Designing a nanobody against UPF0235 protein ENW02_01450

The target is UPF0235 protein ENW02_01450, from a Candidatus Woesearchaeota archaeon. The site considered here spans one side of a helix, a strand and the adjoining loops.

Target sequence: MKIVTVKIKPNASETKILSQNENKLEVAVAAPPEQNKANIELLKFLTKHFKSKVKIIRGLHSREKIIKID

The binder is a 117-residue nanobody, whose framework carries the variable loops CDR1, CDR2 and CDR3.

Starting sequence: QVQLVESGGGLVQSGDSLRLSCTASGRISDFDPVGWYRQAPGKRRELVADINDEGFIEYADSVKGRFTISRDNTKDTVYLQMNSLKPEDTAVYYCNAMDFEKFAAYWGKGTQVTVSS

Predicted starting complex, target first:
């Protein structure tokens, strides 16, 4: 289990990591922020990136999120 | 397939209270978060309140102090207590449940709330 802070930039043209250090990520997200659309896209991307189950534990409606990685 | 069924809407006077209920056909505890959105005619669907499985609650600024979201996992139901209703609260209210493990969102059909002045 690992905890990371993720800052998102929604409404991007593609989903990709913009910057990364030990426990912080900045991610462009190719989805609008409304109605959890960006959250779904982010979790799909991070699940593939980390090859693990990921969950937003805090910041569902914020650009900064706390995410648990199993 | 999960179904969400809203109830409790209606026509009320300004200042009245209503309690909306949303019952899931499966276990409501399998979703994170669960919550309420609303859509007034000619406007986009927007968040009213949601609650995650850690117990963190978020409200739209326009409803803070007047609305309360709660969840009863034993009844597979999420509630929205709406106090001090205003005409601008008039909308169709939709229940929403997120299944981030399946990357899916589920929506109810909505329940109309109409607040007359």
């Amino acid at each position: 289990m690992k905890i990371v802070t993720v800052k998102i930039k929604p409404n991007a043209s593609e989903t990709k990591i913009l910057s990364q250090n030990e426990n912080k990520l900045e991610v462009a997200v190719a989805a609008p922020p409304e109605q959890n659309k960006a959250n779904i896209e982010l979790l799909k991307f991070l699940t593939k990136h980390f090859k693990s189950k990921v969950k937003i534990i805090r910041g569902l409606h914020s650009r900064e999120k706390i995410i648990k990685i199993d | 397939q999960v179904q969400l069924v809203e109830s409790g809407g209606g026509l009320v006077q300004s200042g009245d209270s209503l309690r909306l209920s949303c019952t899931a056909s499966g276990r409501i505890s399998d979703f994170d978060p669960v919550g309420w959105y609303r859509q007034a005619p000619g406007k986009r669907r927007e968040l009213v309140a949601d609650i995650n499985d850690e117990g963190f609650i978020e409200y739209a600024d326009s409803v803070k102090g007047r609305f309360t979201i709660s969840r009863d996992n034993t009844k597979d139901t999420v509630y929205l207590q709406m106090n001090s209703l205003k005409p601008e609260d008039t909308a169709v209210y939709y229940c929403n449940a997120m299944d981030f493990e399946k990357f899916a969102a589920y929506w109810g059909k909505g329940t109309q709330v109409t607040v007359s002045s």

Numbering runs sequentially along each chain and follows no antibody scheme. All structures and effects on binding are computed, not measured. Each mutant is built on, and compared with, the best design so far, called the reference. At first this is the starting design, which cannot be placed reliably on the target.

Binder A104, in CDR3, has no dependable contacts. Is A104→P predicted to improve or worsen binding?

Result: It is predicted to worsen it. The pose remains uncertain. Proline may restrict the loop unfavorably, but contacts offer no explanation.

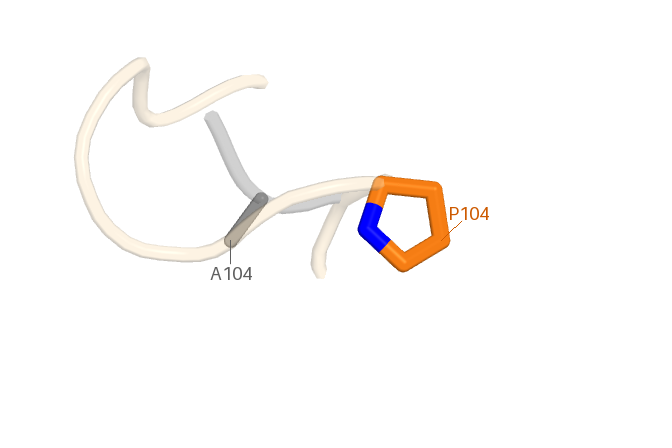
A104→P, with the old binder laid onto the new pose, the old side chain gray and the new one orange; target residues, blue in close-ups, are too distant to appear. Dashes in these pictures mark polar contacts in a single prediction; the discussion ignores those that don't recur across predictions.

The partners of binder P33, in CDR1, are also unknown. Following P33→K, how does the binder compare with the reference?

Result: It is predicted to bind worse. The long, positive lysine yields no settled pose, so the cause is unclear.

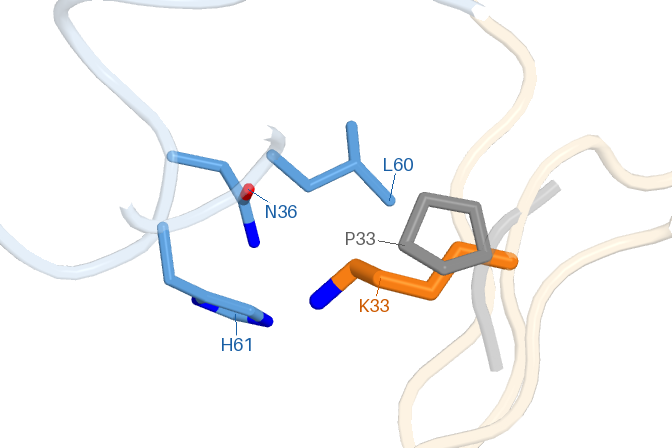
P33→K with target N36, L60 and H61.

Binder E58, in CDR2, has no reliable placement. In what direction, if any, would E58→D move binding?

Result: Predicted binding stays about level. The shorter aspartate rests against target H61, but the contact brings no clear benefit, and the change is not kept.

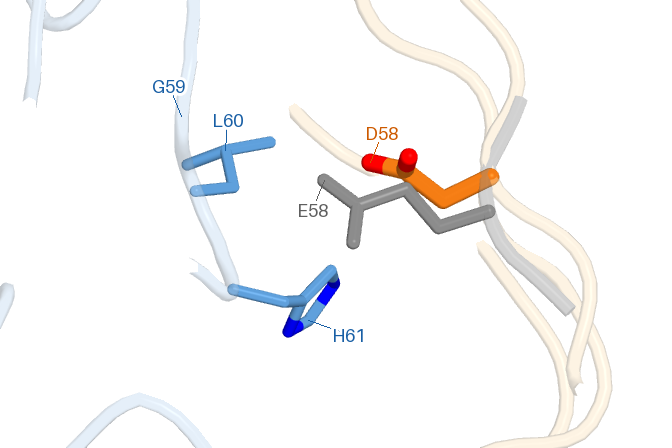
E58→D with target G59, L60 and H61.

No contacts can be assigned to binder E101, in CDR3. Does E101→A damage the interface?

Result: No, modelled binding likely holds. Removing the negative charge leaves the pose unresolved, and the reference stands.

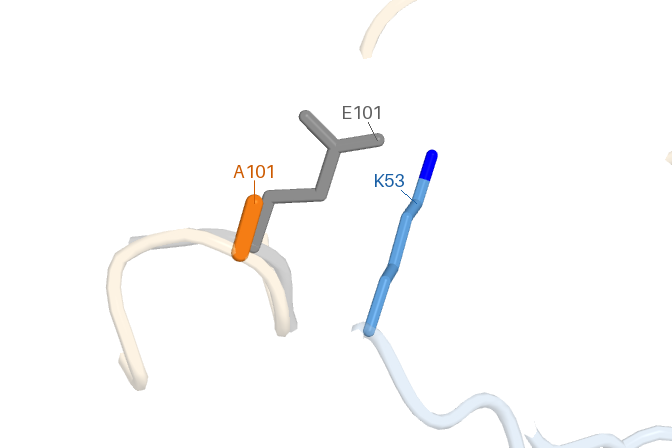
E101→A with target K53.

Binder F56, in CDR2, has no established partner. Does F56→N improve or worsen binding?

Result: Neither; the prediction looks neutral. Trading the aromatic ring for a small amide does not settle the pose, and phenylalanine stays.

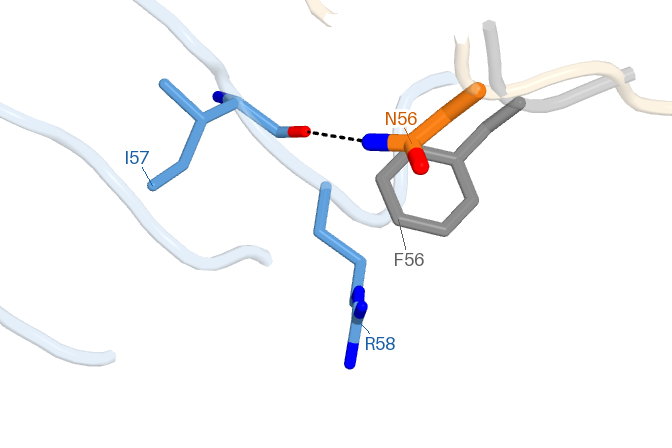
F56→N with target I57 and R58.

What binder E54, in CDR2, touches is likewise uncertain. How does E54→H compare with the reference?

Result: It is expected to bind comparably. Placement is still unreliable with histidine replacing the acid, and the change is dropped.

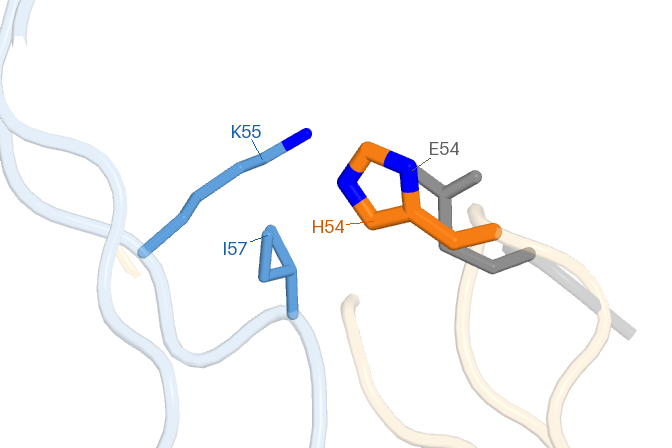
E54→H with target K55 and I57.

Binder E58, in CDR2, still lacks defined contacts. Which way, if any, would E58→V move binding?

Result: Upward, in the prediction, and this mutant becomes the reference. Valine lies against target H61. Aspartate reaches the same residue without benefit, which suggests that a nonpolar side chain suits this spot better than an acid.

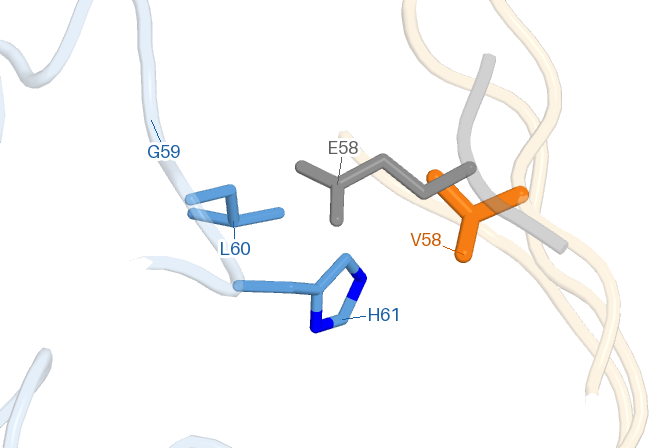
E58→V with target G59, L60 and H61.

In this reference, binder F56 in CDR2 makes no consistent contact with the target. Does F56→R damage the interface?

Result: No, predicted binding benefits greatly, and the change is carried forward. The new arginine sits near target R58. Like charges would ordinarily repel, so this contact does not explain the gain.

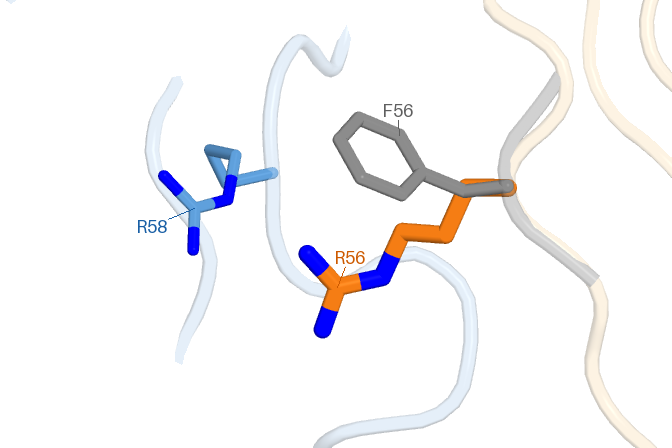
F56→R with target R58.

Binder A104, in CDR3, has no lasting target contact. Does A104→G improve or worsen binding?

Result: It worsens computed binding. Glycine finds no steady partner either, so the cost may come from a more flexible loop.

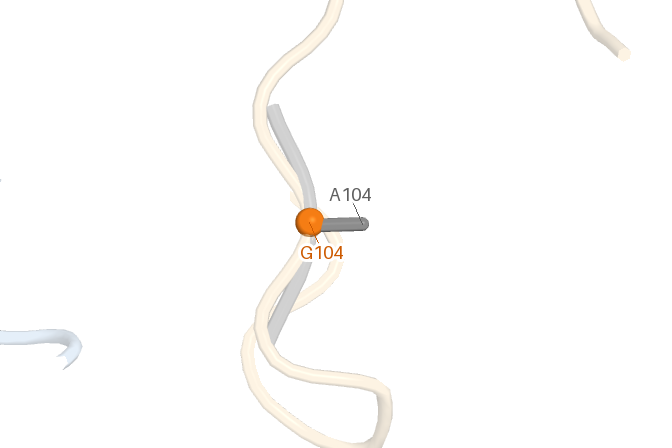
A104→G, with no target residue near enough to draw.

Binder M98, in CDR3, packs against target N36 and I40. Following M98→L, how does the binder compare with the reference?

Result: It is predicted to bind far worse and can no longer be placed with confidence. In these surroundings, branched leucine may not fit where flexible methionine does.

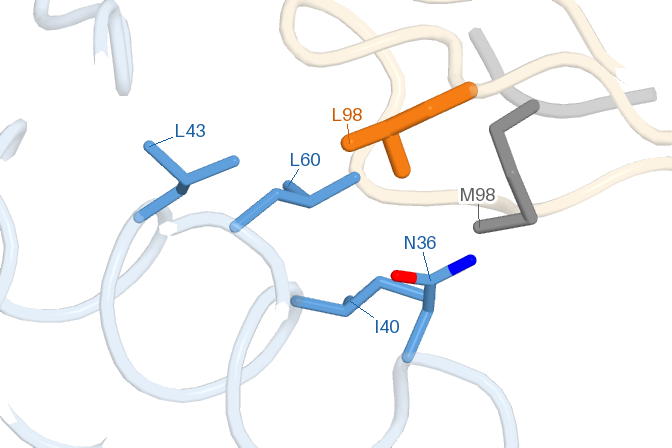
M98→L with target N36, I40, L43 and L60.

Binder F100, in CDR3, nestles among target N36, N39, I40, L43 and L60. In what direction, if any, would F100→W move binding?

Result: Downward, as modelled. Tryptophan touches the same residues, so its larger ring system gains no partner and may crowd a space that phenylalanine already fills.

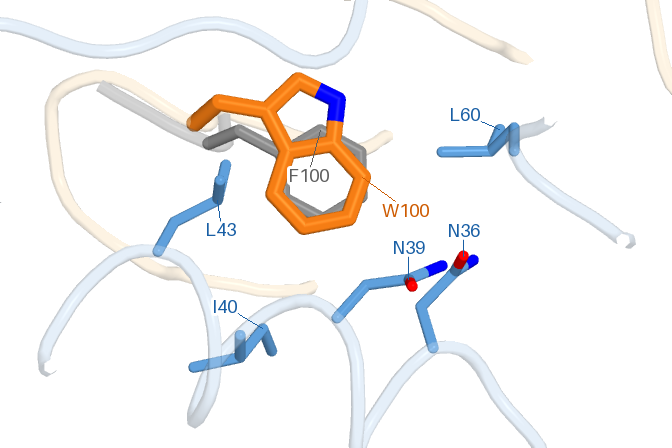
F100→W with target N36, N39, I40, L43 and L60.

Binder P33, in CDR1, rests on target L60, while binder M98, in CDR3, meets target N36 and I40. Do P33→V and M98→L together damage the interface?

Result: No, predicted binding likely benefits, and both changes enter the reference. V33 keeps the contact with target L60, and L98 meets target N36 and L60. Binder Y37 gains a hydrogen bond to target N36 and loses its packing against Q35. Binder F100 leaves target N36 and N39 and picks up K55 and I56.

Since M98→L alone is strongly unfavorable on the same reference, valine appears to help accommodate leucine, perhaps by repacking around target L60. Valine is not tested alone, so whether leucine adds anything is unknown.

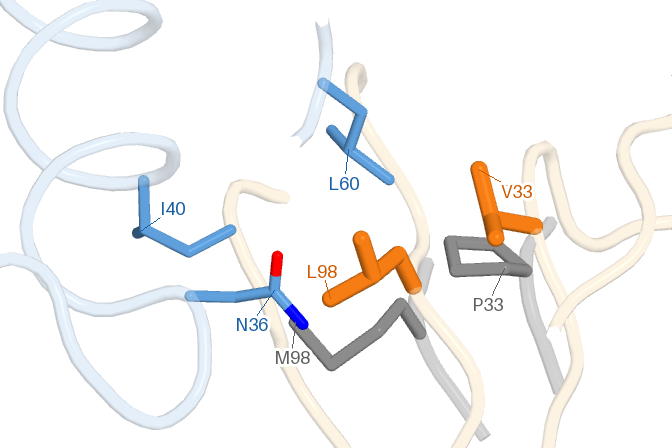
P33→V and M98→L with target N36, I40 and L60.

Binder A104, in CDR3, now just grazes target I40. Does A104→W improve or worsen binding?

Result: It is predicted to worsen it. Even tryptophan only brushes target I40, so its bulk may disturb the loop without adding useful packing.

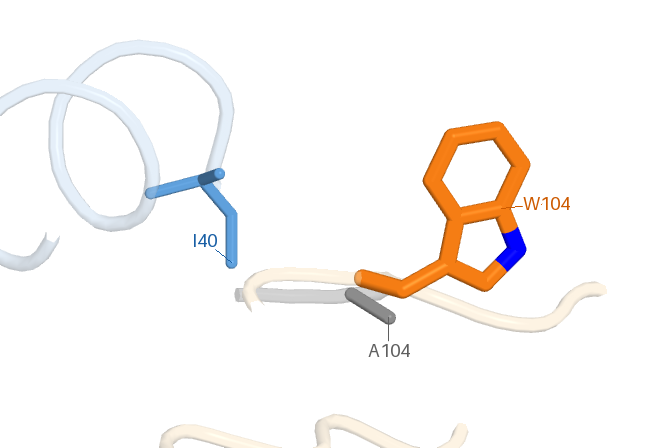
A104→W with target I40.

Binder A105, in CDR3, makes only glancing contact with target I40. How does A105→N compare with the reference?

Result: It is expected to bind better and becomes the reference. Asparagine packs against target I40 and hydrogen-bonds to the backbone of target Q35. Elsewhere, binder D32 gains a salt bridge with target K55. The amide probably helps anchor the loop through a bond that alanine's methyl group cannot make.

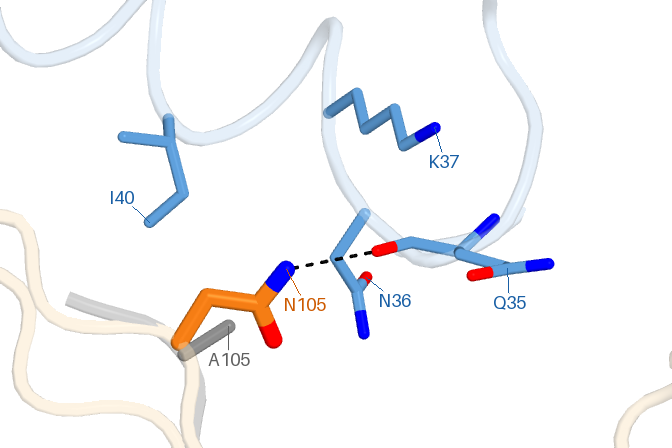
A105→N with target Q35, N36, K37 and I40.

Binder F103, in CDR3, lies across L43, K44 and T47 of the target helix. Which way, if any, would F103→L move binding?

Result: Downward, by prediction. Leucine retains target L43 and K44 but misses T47, suggesting that the broad ring covers this surface better.

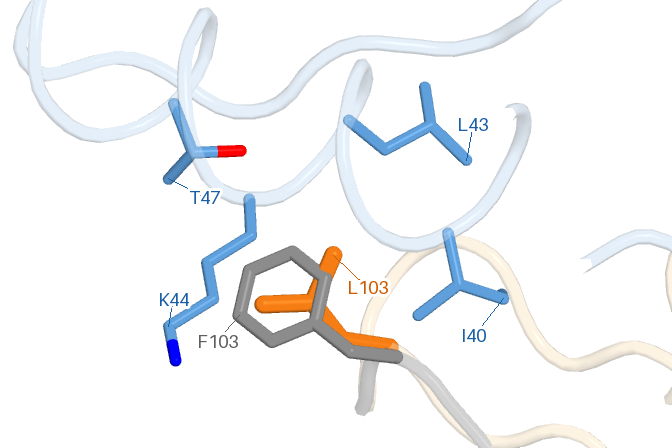
F103→L with target I40, L43, K44 and T47.

Binder D50, in CDR2, both packs against and hydrogen-bonds to target H61. Does D50→S damage the interface?

Result: No, computed binding likely holds, though the reference keeps aspartate. Serine preserves the hydrogen bond without the packing. Binder V58 regains a contact with target H61 that the reference lacks, while binder D32 loses its salt bridge to target K55. These shifts may offset each other.

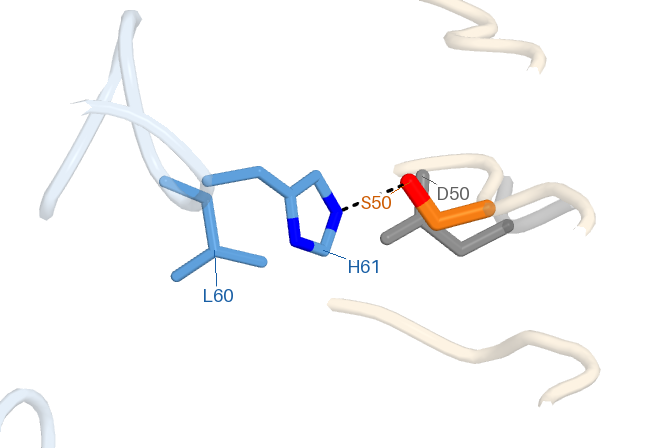
D50→S with target L60 and H61.

Binder F103, in CDR3, still covers target L43, K44 and T47. Does F103→A improve or worsen binding?

Result: It worsens modelled binding. Alanine reaches only target K44. As with leucine, reduced coverage of the helix is the likely cost.

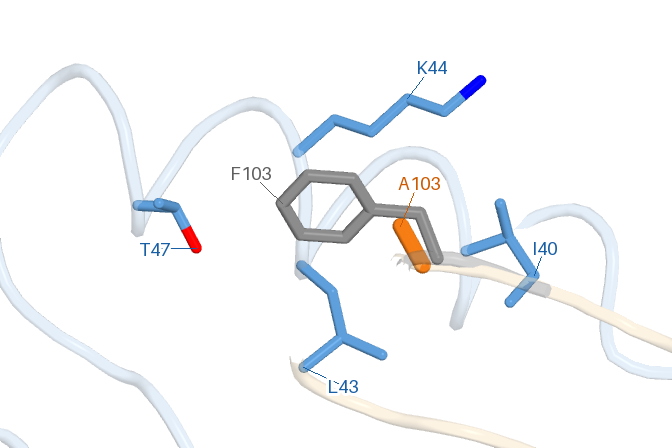
F103→A with target I40, L43, K44 and T47.

Binder R56, in CDR2, now lies against target R58, with their positive charges close together. Following R56→W, how does the binder compare with the reference?

Result: It is predicted to bind worse. Tryptophan holds no consistent target contact, although binder V58 again meets target H61. Arginines can stack despite their charge, which might favor R56, but that explanation is tentative.

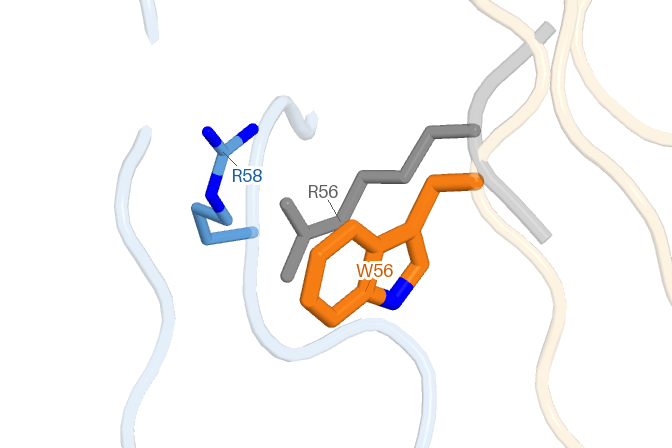
R56→W with target R58.

The best design overall is the A105→N mutant, which also carries P33→V, F56→R, E58→V and M98→L. It is predicted to bind far better than the start, and its interface is modelled with confidence.

Final sequence: QVQLVESGGGLVQSGDSLRLSCTASGRISDFDVVGWYRQAPGKRRELVADINDEGRIVYADSVKGRFTISRDNTKDTVYLQMNSLKPEDTAVYYCNALDFEKFANYWGKGTQVTVSS

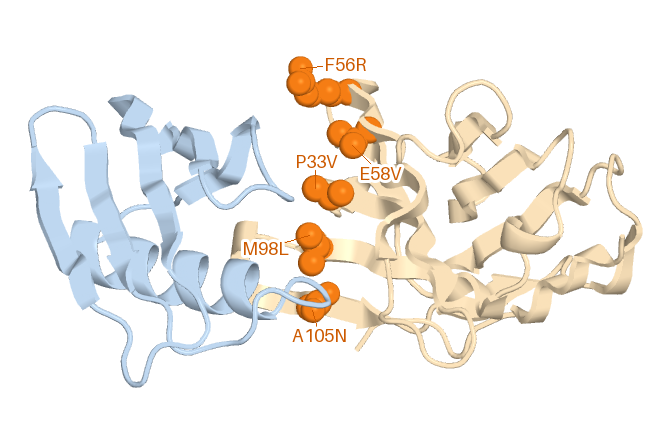
The whole final complex, with the target pale blue, the binder pale orange and the side chains that differ from the start as orange spheres.

The predictions favor a binder with a closely fitted nonpolar center. Binder V33 and L98 meet target L60, F100 spans target L43, K55, I56 and L60, and F103 covers the target helix at L43, K44 and T47. Phenylalanine is preferred over tryptophan at 100, and over leucine or alanine at 103.

Around that center, they favor polar partners. Binder N105 hydrogen-bonds to the backbone of target Q35, binder Y37 and N96 to target N36, and binder D50 to target H61, where serine serves about as well. Binder D32 and D53 form salt bridges with target K55, binder E101 with target K53, and binder R44 with target E34, although none of these bridges is tested on its own in the final pose. Framework residues add packing, with R45 and W107 against target Q35 and L47 against target H61. In CDR2, the predictions prefer valine to an acid at 58, and arginine to an aromatic residue at 56, despite the nearby positive charge.

The choices they disfavor include lysine at binder position 33, tried only in the uncertain starting design, and proline, glycine or tryptophan at 104, where alanine does best despite scarcely touching the target. They most strongly disfavor leucine at 98 while proline remains at 33, so those two positions are best chosen together.